A tryptophan on a helix is the landmark of this site, with a methionine nearby and a stretch of strands alongside. The target is a YCII-related domain-containing protein from Blautia, possibly a single domain of it, and the binder is a nanobody. All structures and outcomes here are computed predictions, plausible but unverified by measurement.

Target sequence: MKYVLIFSDGESIEAETCETRKEAHEKMVKSYEKYYPEDQNETWADMSYLGEESALLYLNGDGTCCWSIYAV

Starting nanobody: QVKLQQSGGGLVQPGGSLRLSCAASESTENLLFNGWYRQAPGNQRELVATIRDDGETGYADSVKGRFTISRDNAKNTVYLQMNNLEPGDTAVYYCNLLERDDGGFFPAYWGQGTQVTVSS

The predicted pose of the binder on its target:
Amino acid sequence: MKYVLIFSDGESIEAETCETRKEAHEKMVKSYEKYYPEDQNETWADMSYLGEESALLYLNGDGTCCWSIYAV
Amino acid sequence: QVKLQQSGGGLVQPGGSLRLSCAASESTENLLFNGWYRQAPGNQRELVATIRDDGETGYADSVKGRFTISRDNAKNTVYLQMNNLEPGDTAVYYCNLLERDDGGFFPAYWGQGTQVTVSS
Repeated sequence: MKYVLIFSDGESIEAETCETRKEAHEKMVKSYEKYYPEDQNETWADMSYLGEESALLYLNGDGTCCWSIYAV
Repeated sequence: QVKLQQSGGGLVQPGGSLRLSCAASESTENLLFNGWYRQAPGNQRELVATIRDDGETGYADSVKGRFTISRDNAKNTVYLQMNNLEPGDTAVYYCNLLERDDGGFFPAYWGQGTQVTVSS
């Protein structure tokens, strides 16, 4: 096991092991898109980001989701 | 464990100003962001201002142009300058701090709350 994708919505934490950095990143992107609000306010969209090893999503001011890829 | 100590609230007339402070007990080396939330009785907590580790700021539409978030890294303190206050700004204000720790997890810390009351 080489990589772990960690996700938090502020209430719970999920961790998933991945064989490669590419696999972890692809799962992070899909998860980010899944949680992305349909009517996201432009301010919170601008504050959100999806990077190579981490992501931060503001949920229209109602809270946040965070992702992190950690090498093991 | 990081603790957040808030100060600076109070009673003010409409049009007045207040500055809220939120001091962290330790360095915030792994900071992702600070936020200011508010909660009026009977309402859900709402995010009104945020500042990321890279210094970028964001504001709810209801406070844009009136509120300014800032951070003093030397003092481990985040501020909310509130100008031209309105009765609708009356709420308990909470600061928070989100980190990314060495294990890749996201610990969050909350201040104790500060009452702001805007009334004539």

Numbering is sequential along each chain and follows no antibody scheme. In the starting design, which is the first lead, binder L47 and T50 rest against target W44 and Y58, while F105 and F106 in the binder's CDR3 loop cover the strands. Every edited position belongs to the binder.

## Step 1: positions 56 and 59

E56->K with Y59->L leaves the nanobody a stronger predicted binder. In CDR2, glutamate 56 only leans on target M47. Lysine keeps that contact and adds a salt bridge to target D46 and a hydrogen bond to its backbone. Either residue at 59 just grazes target T43 and W44. The charge pairing looks sensible, but this step cannot credit either edit alone. Both carry forward into the current lead.

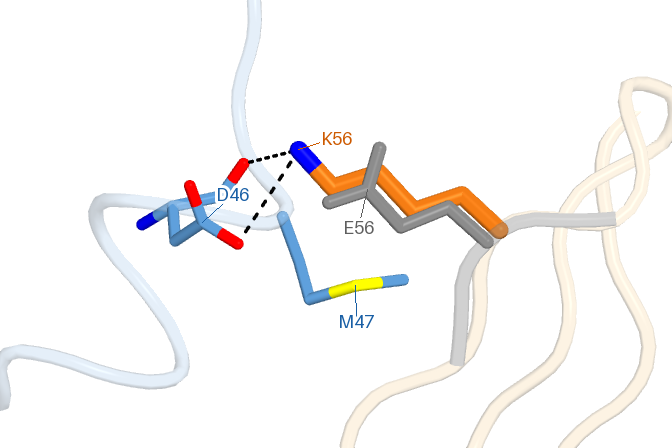
E56->K beside target D46 and M47, with the old side chain gray, the new one orange and target residues blue. Throughout, dashed lines are the polar contacts of just the one model drawn; only those that persist from model to model count as bonds in the text.

## Step 2: positions 56 and 105

Here's the takeaway for K56->H with F105->T: predicted binding deteriorates sharply. The edits replace the lysine paired with target D46 and the ring against target I13. The variant has no reliable placement, so its contacts cannot explain the drop. Neither edit is kept.

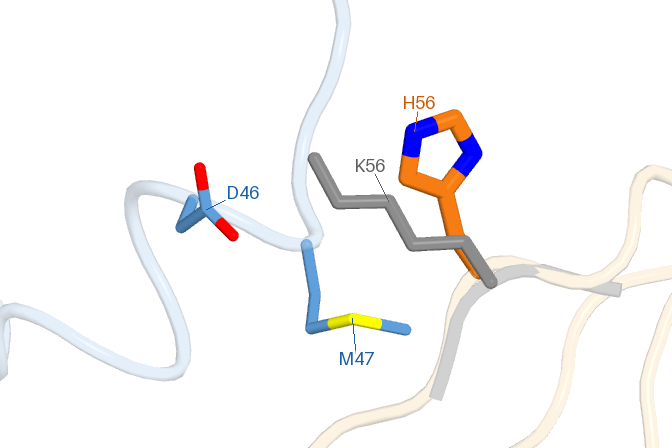
K56->H near target D46 and M47, with the variant laid onto the earlier design's pose.

## Step 3: positions 33 and 105

Probably, F33->P with F105->L leaves the nanobody binding far less tightly, as modelled. In CDR1, F33 lies against target L56 and T64, whereas proline only brushes target Y58. Residue 105 shifts from target I13 to C66, and binder D61 loses its hydrogen bond to target N41. Lost packing or proline's backbone constraint could be responsible. The current lead stands.

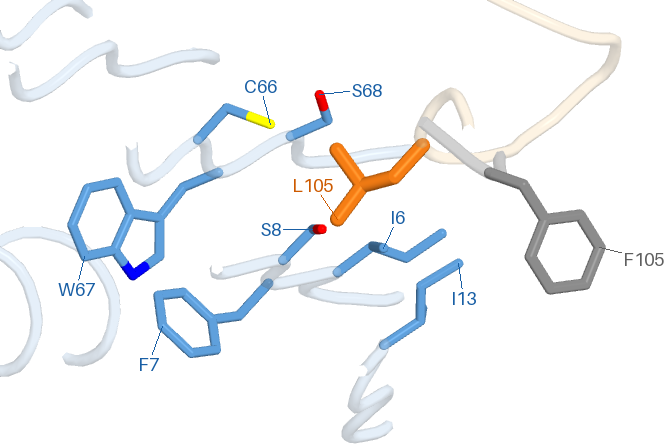
F105->L among target I6, I13 and C66.

## Step 4: position 105

Here F105->Y keeps predicted binding steady. Both rings sit against target I13, suggesting that the added hydroxyl is tolerated but offers little. The current lead keeps phenylalanine.

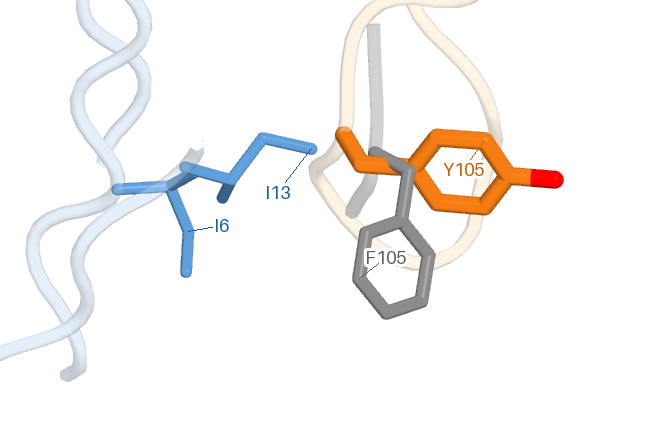
F105->Y beside target I6 and I13.

## Step 5: position 106

F106->K leaves the nanobody a weaker binder in the prediction. Phenylalanine spreads across target S8, C66, W67 and S68, while lysine finds no lasting partner, and binder F105 slips from target I13 to C66. A flexible, charged chain seems a poor substitute for a flat ring on these strands. F106 stays.

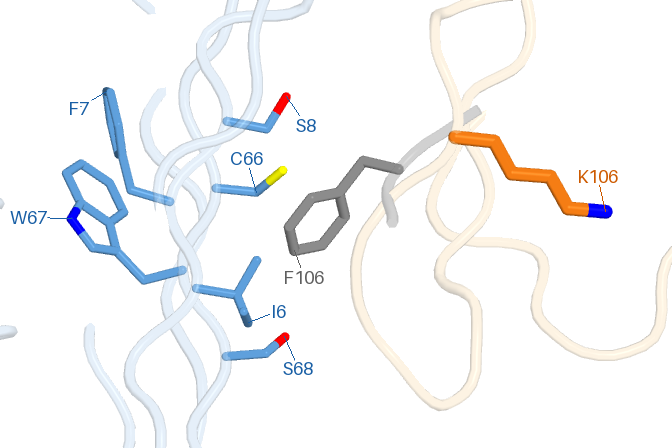
F106->K over target S8, C66, W67 and S68.

## Step 6: position 33

The takeaway for F33->R: computed binding holds steady. Packing against target L56 and T64 gives way to a hydrogen bond with T64. Binder L32 and L98 settle against target L56 and C66 respectively, perhaps making up for the missing ring. The edit is not kept.

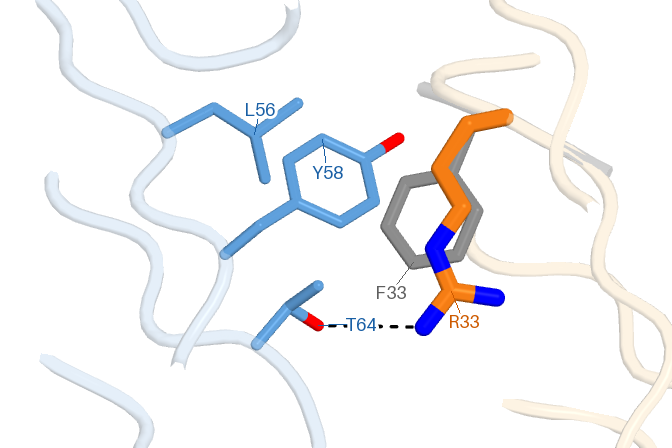
F33->R near target L56, Y58 and T64.

## Step 7: position 33

Probably, F33->D leaves the nanobody binding more tightly, according to the model. Aspartate gives up the ring's contacts with target L56 and T64 and hydrogen-bonds to target Y58. Binder T50 loses its own bond to that tyrosine and its contact with target M47, while binder K64 gains packing against target T43. A short carboxylate may suit the tyrosine's hydroxyl especially well. D33 joins the current lead.

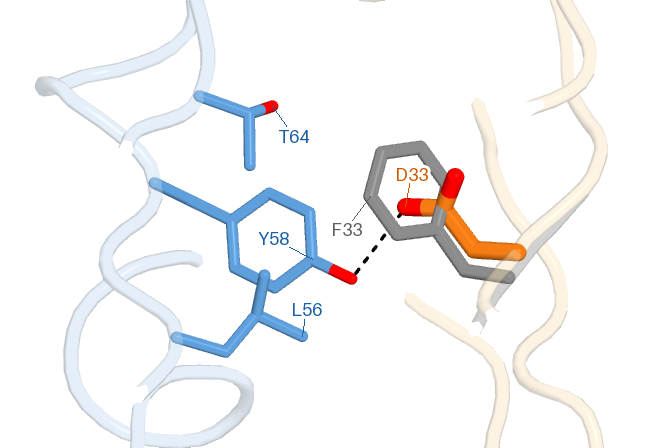
F33->D near target L56, Y58 and T64.

## Step 8: positions 58 and 104

Here G58->N with G104->P greatly lowers predicted binding. Binder G58 skims target T43, W44 and M47, and binder G104 bonds through its backbone to target S68. Asparagine might crowd the helix, or proline might distort CDR3, but the variant's placement is too uncertain to tell. Both glycines stay.

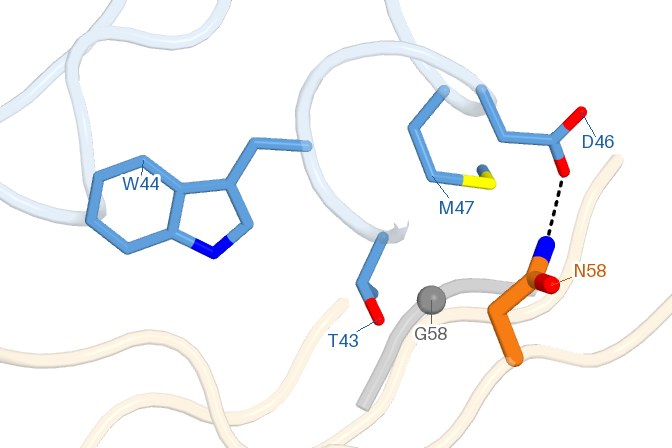
G58->N beside target T43, W44 and M47.

## Step 9: positions 31 and 103

L31->I with G103->S leaves the nanobody about as good a predicted binder. Neither residue at 31 holds a target contact, and serine 103 adds only a faint touch on target Y70 to glycine's on I6. Both positions appear peripheral, and neither edit is kept.

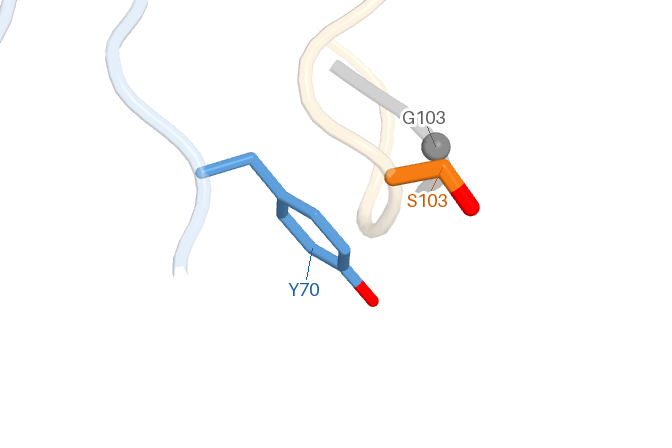
G103->S near target Y70.

## Step 10: position 52

Here's the takeaway for R52->L: modelled binding holds steady. Leucine still rests on target M47, but loses arginine's hydrogen bond to that residue's backbone and its packing against target Y49. Those extra contacts seem dispensable. The current lead retains R52.

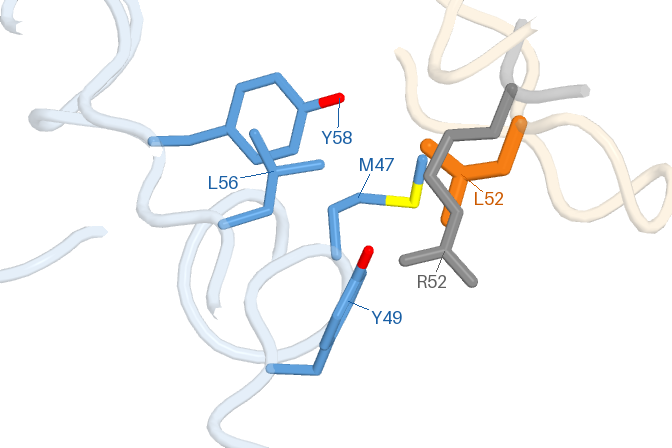
R52->L beside target M47 and Y49.

## Step 11: position 56

Probably, K56->E leaves the nanobody binding about as tightly in the model. The salt bridge and hydrogen bond to target D46 vanish, and only contact with target M47 remains. Since reversing the charge matters so little, the bridge appears unnecessary in this background. K56 stays.

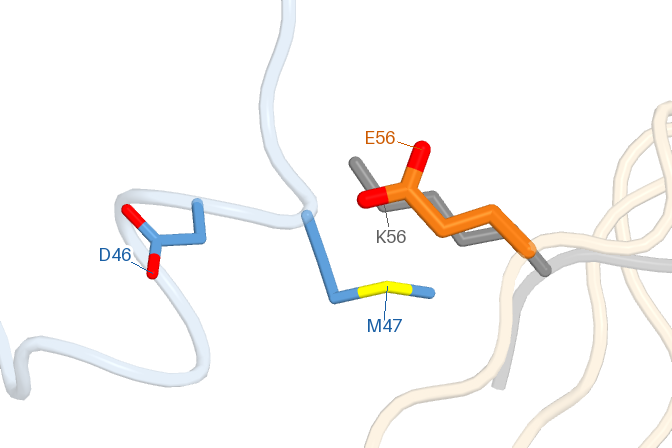
K56->E beside target D46 and M47.

## Step 12: position 59

Here L59->N keeps expected binding steady. Both side chains merely graze target T43 and W44, which may be why a polar residue serves as well as a hydrophobic one. The current lead is unchanged.

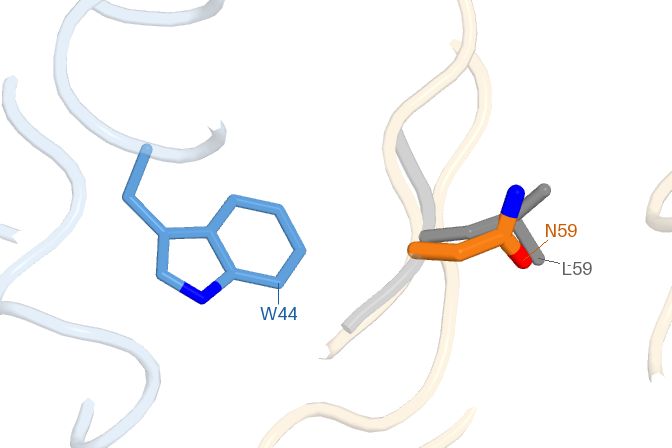
L59->N near target W44.

## Step 13: positions 59 and 100

L59->Y with R100->K leaves the nanobody a roughly equal binder, as computed. Tyrosine, like leucine, hardly reaches target T43 and W44, and lysine 100 loses only arginine's glancing contacts with target S54 and S68. Neither edit carries forward.

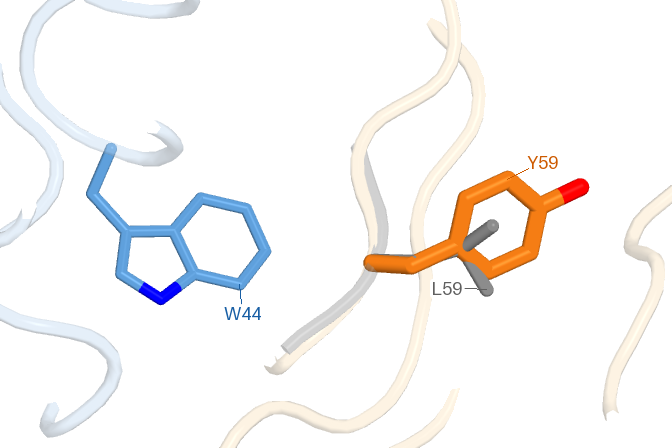
L59->Y near target W44.

## Step 14: positions 58 and 98

The takeaway for G58->D with L98->W: predicted binding deteriorates severely. In the current lead, G58 lies by the target helix and L98 presses on target C66. Both edits add bulk where room may be scarce, though no trustworthy pose exists to show a clash. Both are dropped.

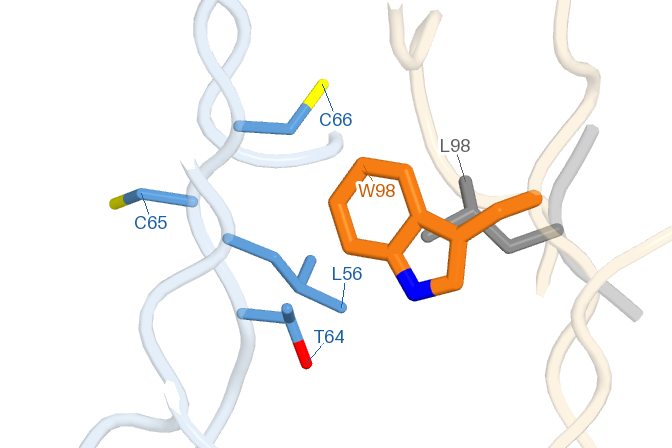
L98->W near target L56, T64 and C66.

## Step 15: positions 32 and 59

Probably, L32->I with L59->V leaves the nanobody binding more tightly, as predicted. Leucine 32 only skims target Y49, L56 and C66, whereas isoleucine nestles against L56. Residue 59 stays marginal to target T43 and W44, and binder K64 loses its packing on T43. A closer hydrophobic fit at 32 is plausible, but neither edit is tested alone. Both enter the current lead.

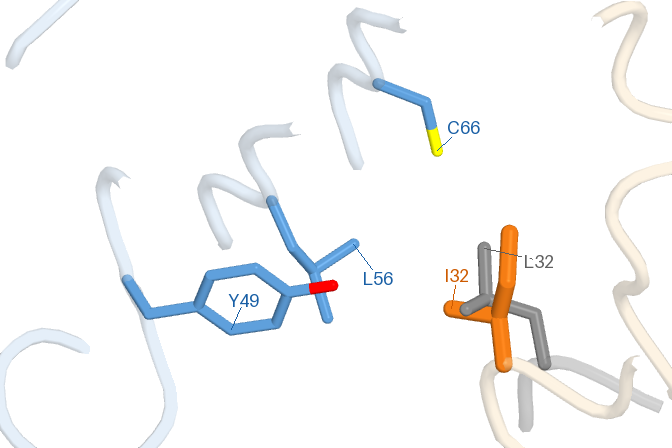
L32->I among target Y49, L56 and C66.

## Step 16: position 33

Here D33->G lowers computed binding. Glycine gives up the hydrogen bond to target Y58 and makes no stable contact. Binder T50 regains its bond to that tyrosine and its contact with target M47, apparently without compensating. This suggests that aspartate contributes more than simply being smaller than phenylalanine. D33 stays.

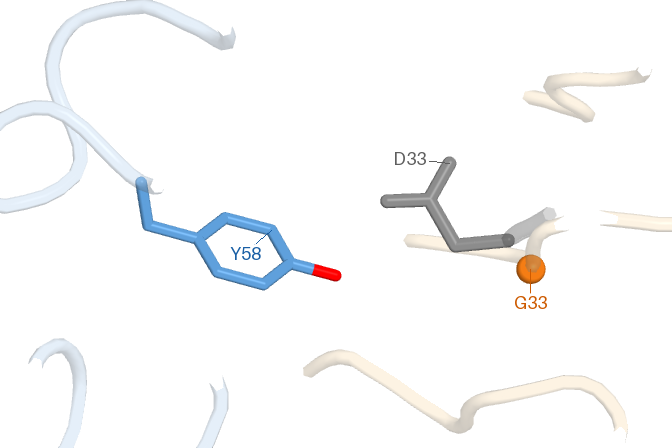
D33->G beside target Y58.

## Step 17: positions 98 and 103

L98->I with G103->Y leaves the nanobody a similarly good predicted binder. Isoleucine trades light touches on target T64 and C66 for firmer contact with T64. Tyrosine, despite its size, grazes target I6 and Y70 just as glycine does. Neither edit is kept.

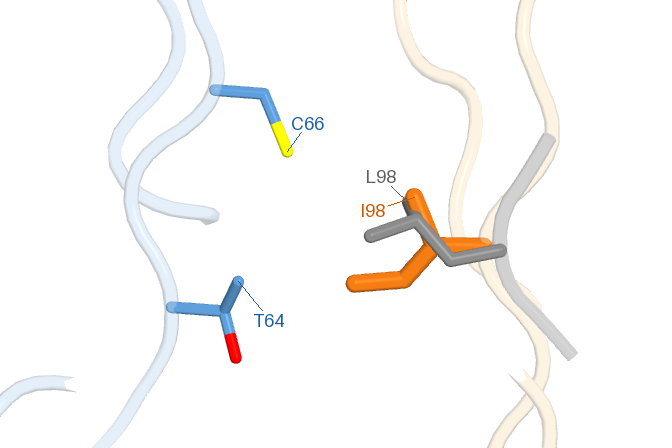
L98->I near target T64 and C66.

## Step 18: positions 32 and 58

Here's the takeaway for I32->Y with G58->V: modelled binding deteriorates steeply. A large ring replaces the isoleucine against target L56, and a branched side chain replaces the glycine near target W44. Either could cause crowding, but the variant cannot be placed with confidence. The current lead stands.

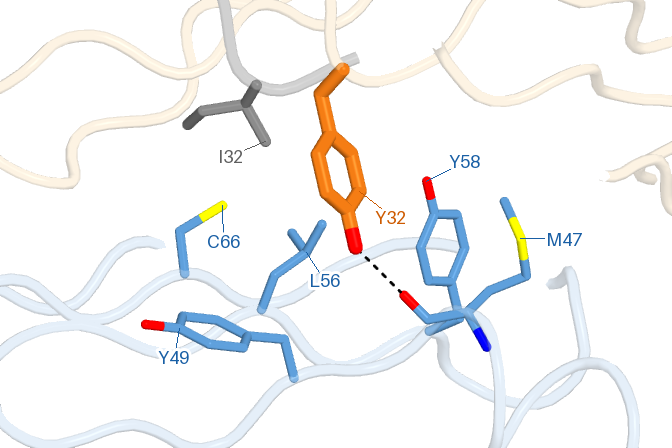
I32->Y among target Y49, L56, Y58 and C66.

## The resulting design

The best design comes from step 15 and carries L32->I, F33->D, E56->K and Y59->V relative to the start. It is predicted to bind far better than the starting nanobody, with a confidently modelled interface.

Final sequence: QVKLQQSGGGLVQPGGSLRLSCAASESTENLIDNGWYRQAPGNQRELVATIRDDGKTGVADSVKGRFTISRDNAKNTVYLQMNNLEPGDTAVYYCNLLERDDGGFFPAYWGQGTQVTVSS

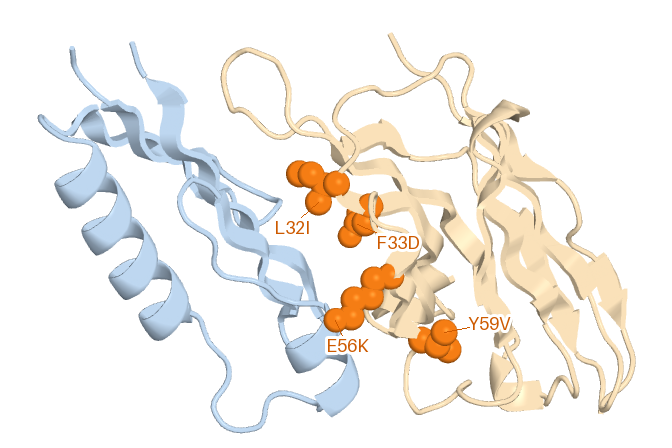
The whole final complex, with the target pale blue, the binder pale orange and side chains that differ from the start as orange spheres.

The predictions favor a binder that spans the target's helix and strands. Binder L47 and T50 cover target W44 and Y58, though neither is tested by an edit. The clearest preferences are for aspartate at binder 33, bonding to target Y58, and for phenylalanine over lysine at binder 106 on the strands. Binder 105 accepts phenylalanine or tyrosine against target I13. Isoleucine at binder 32 appears to suit target L56, though the evidence comes from a paired edit.

At binder 52 and 56, contact with target M47 survives the tolerated single edits while the polar bonds seem optional, and binder 59 accepts varied chemistry. The predictions disfavor glycine at binder 33 and every variant that replaces binder G58. Those G58 edits always have a partner, so proline at 104, tryptophan at 98 and tyrosine at 32 are equally under suspicion. With the same caveat about paired edits, the predictions favor avoiding proline at binder 33 and histidine at 56, and keeping an aromatic ring at 105.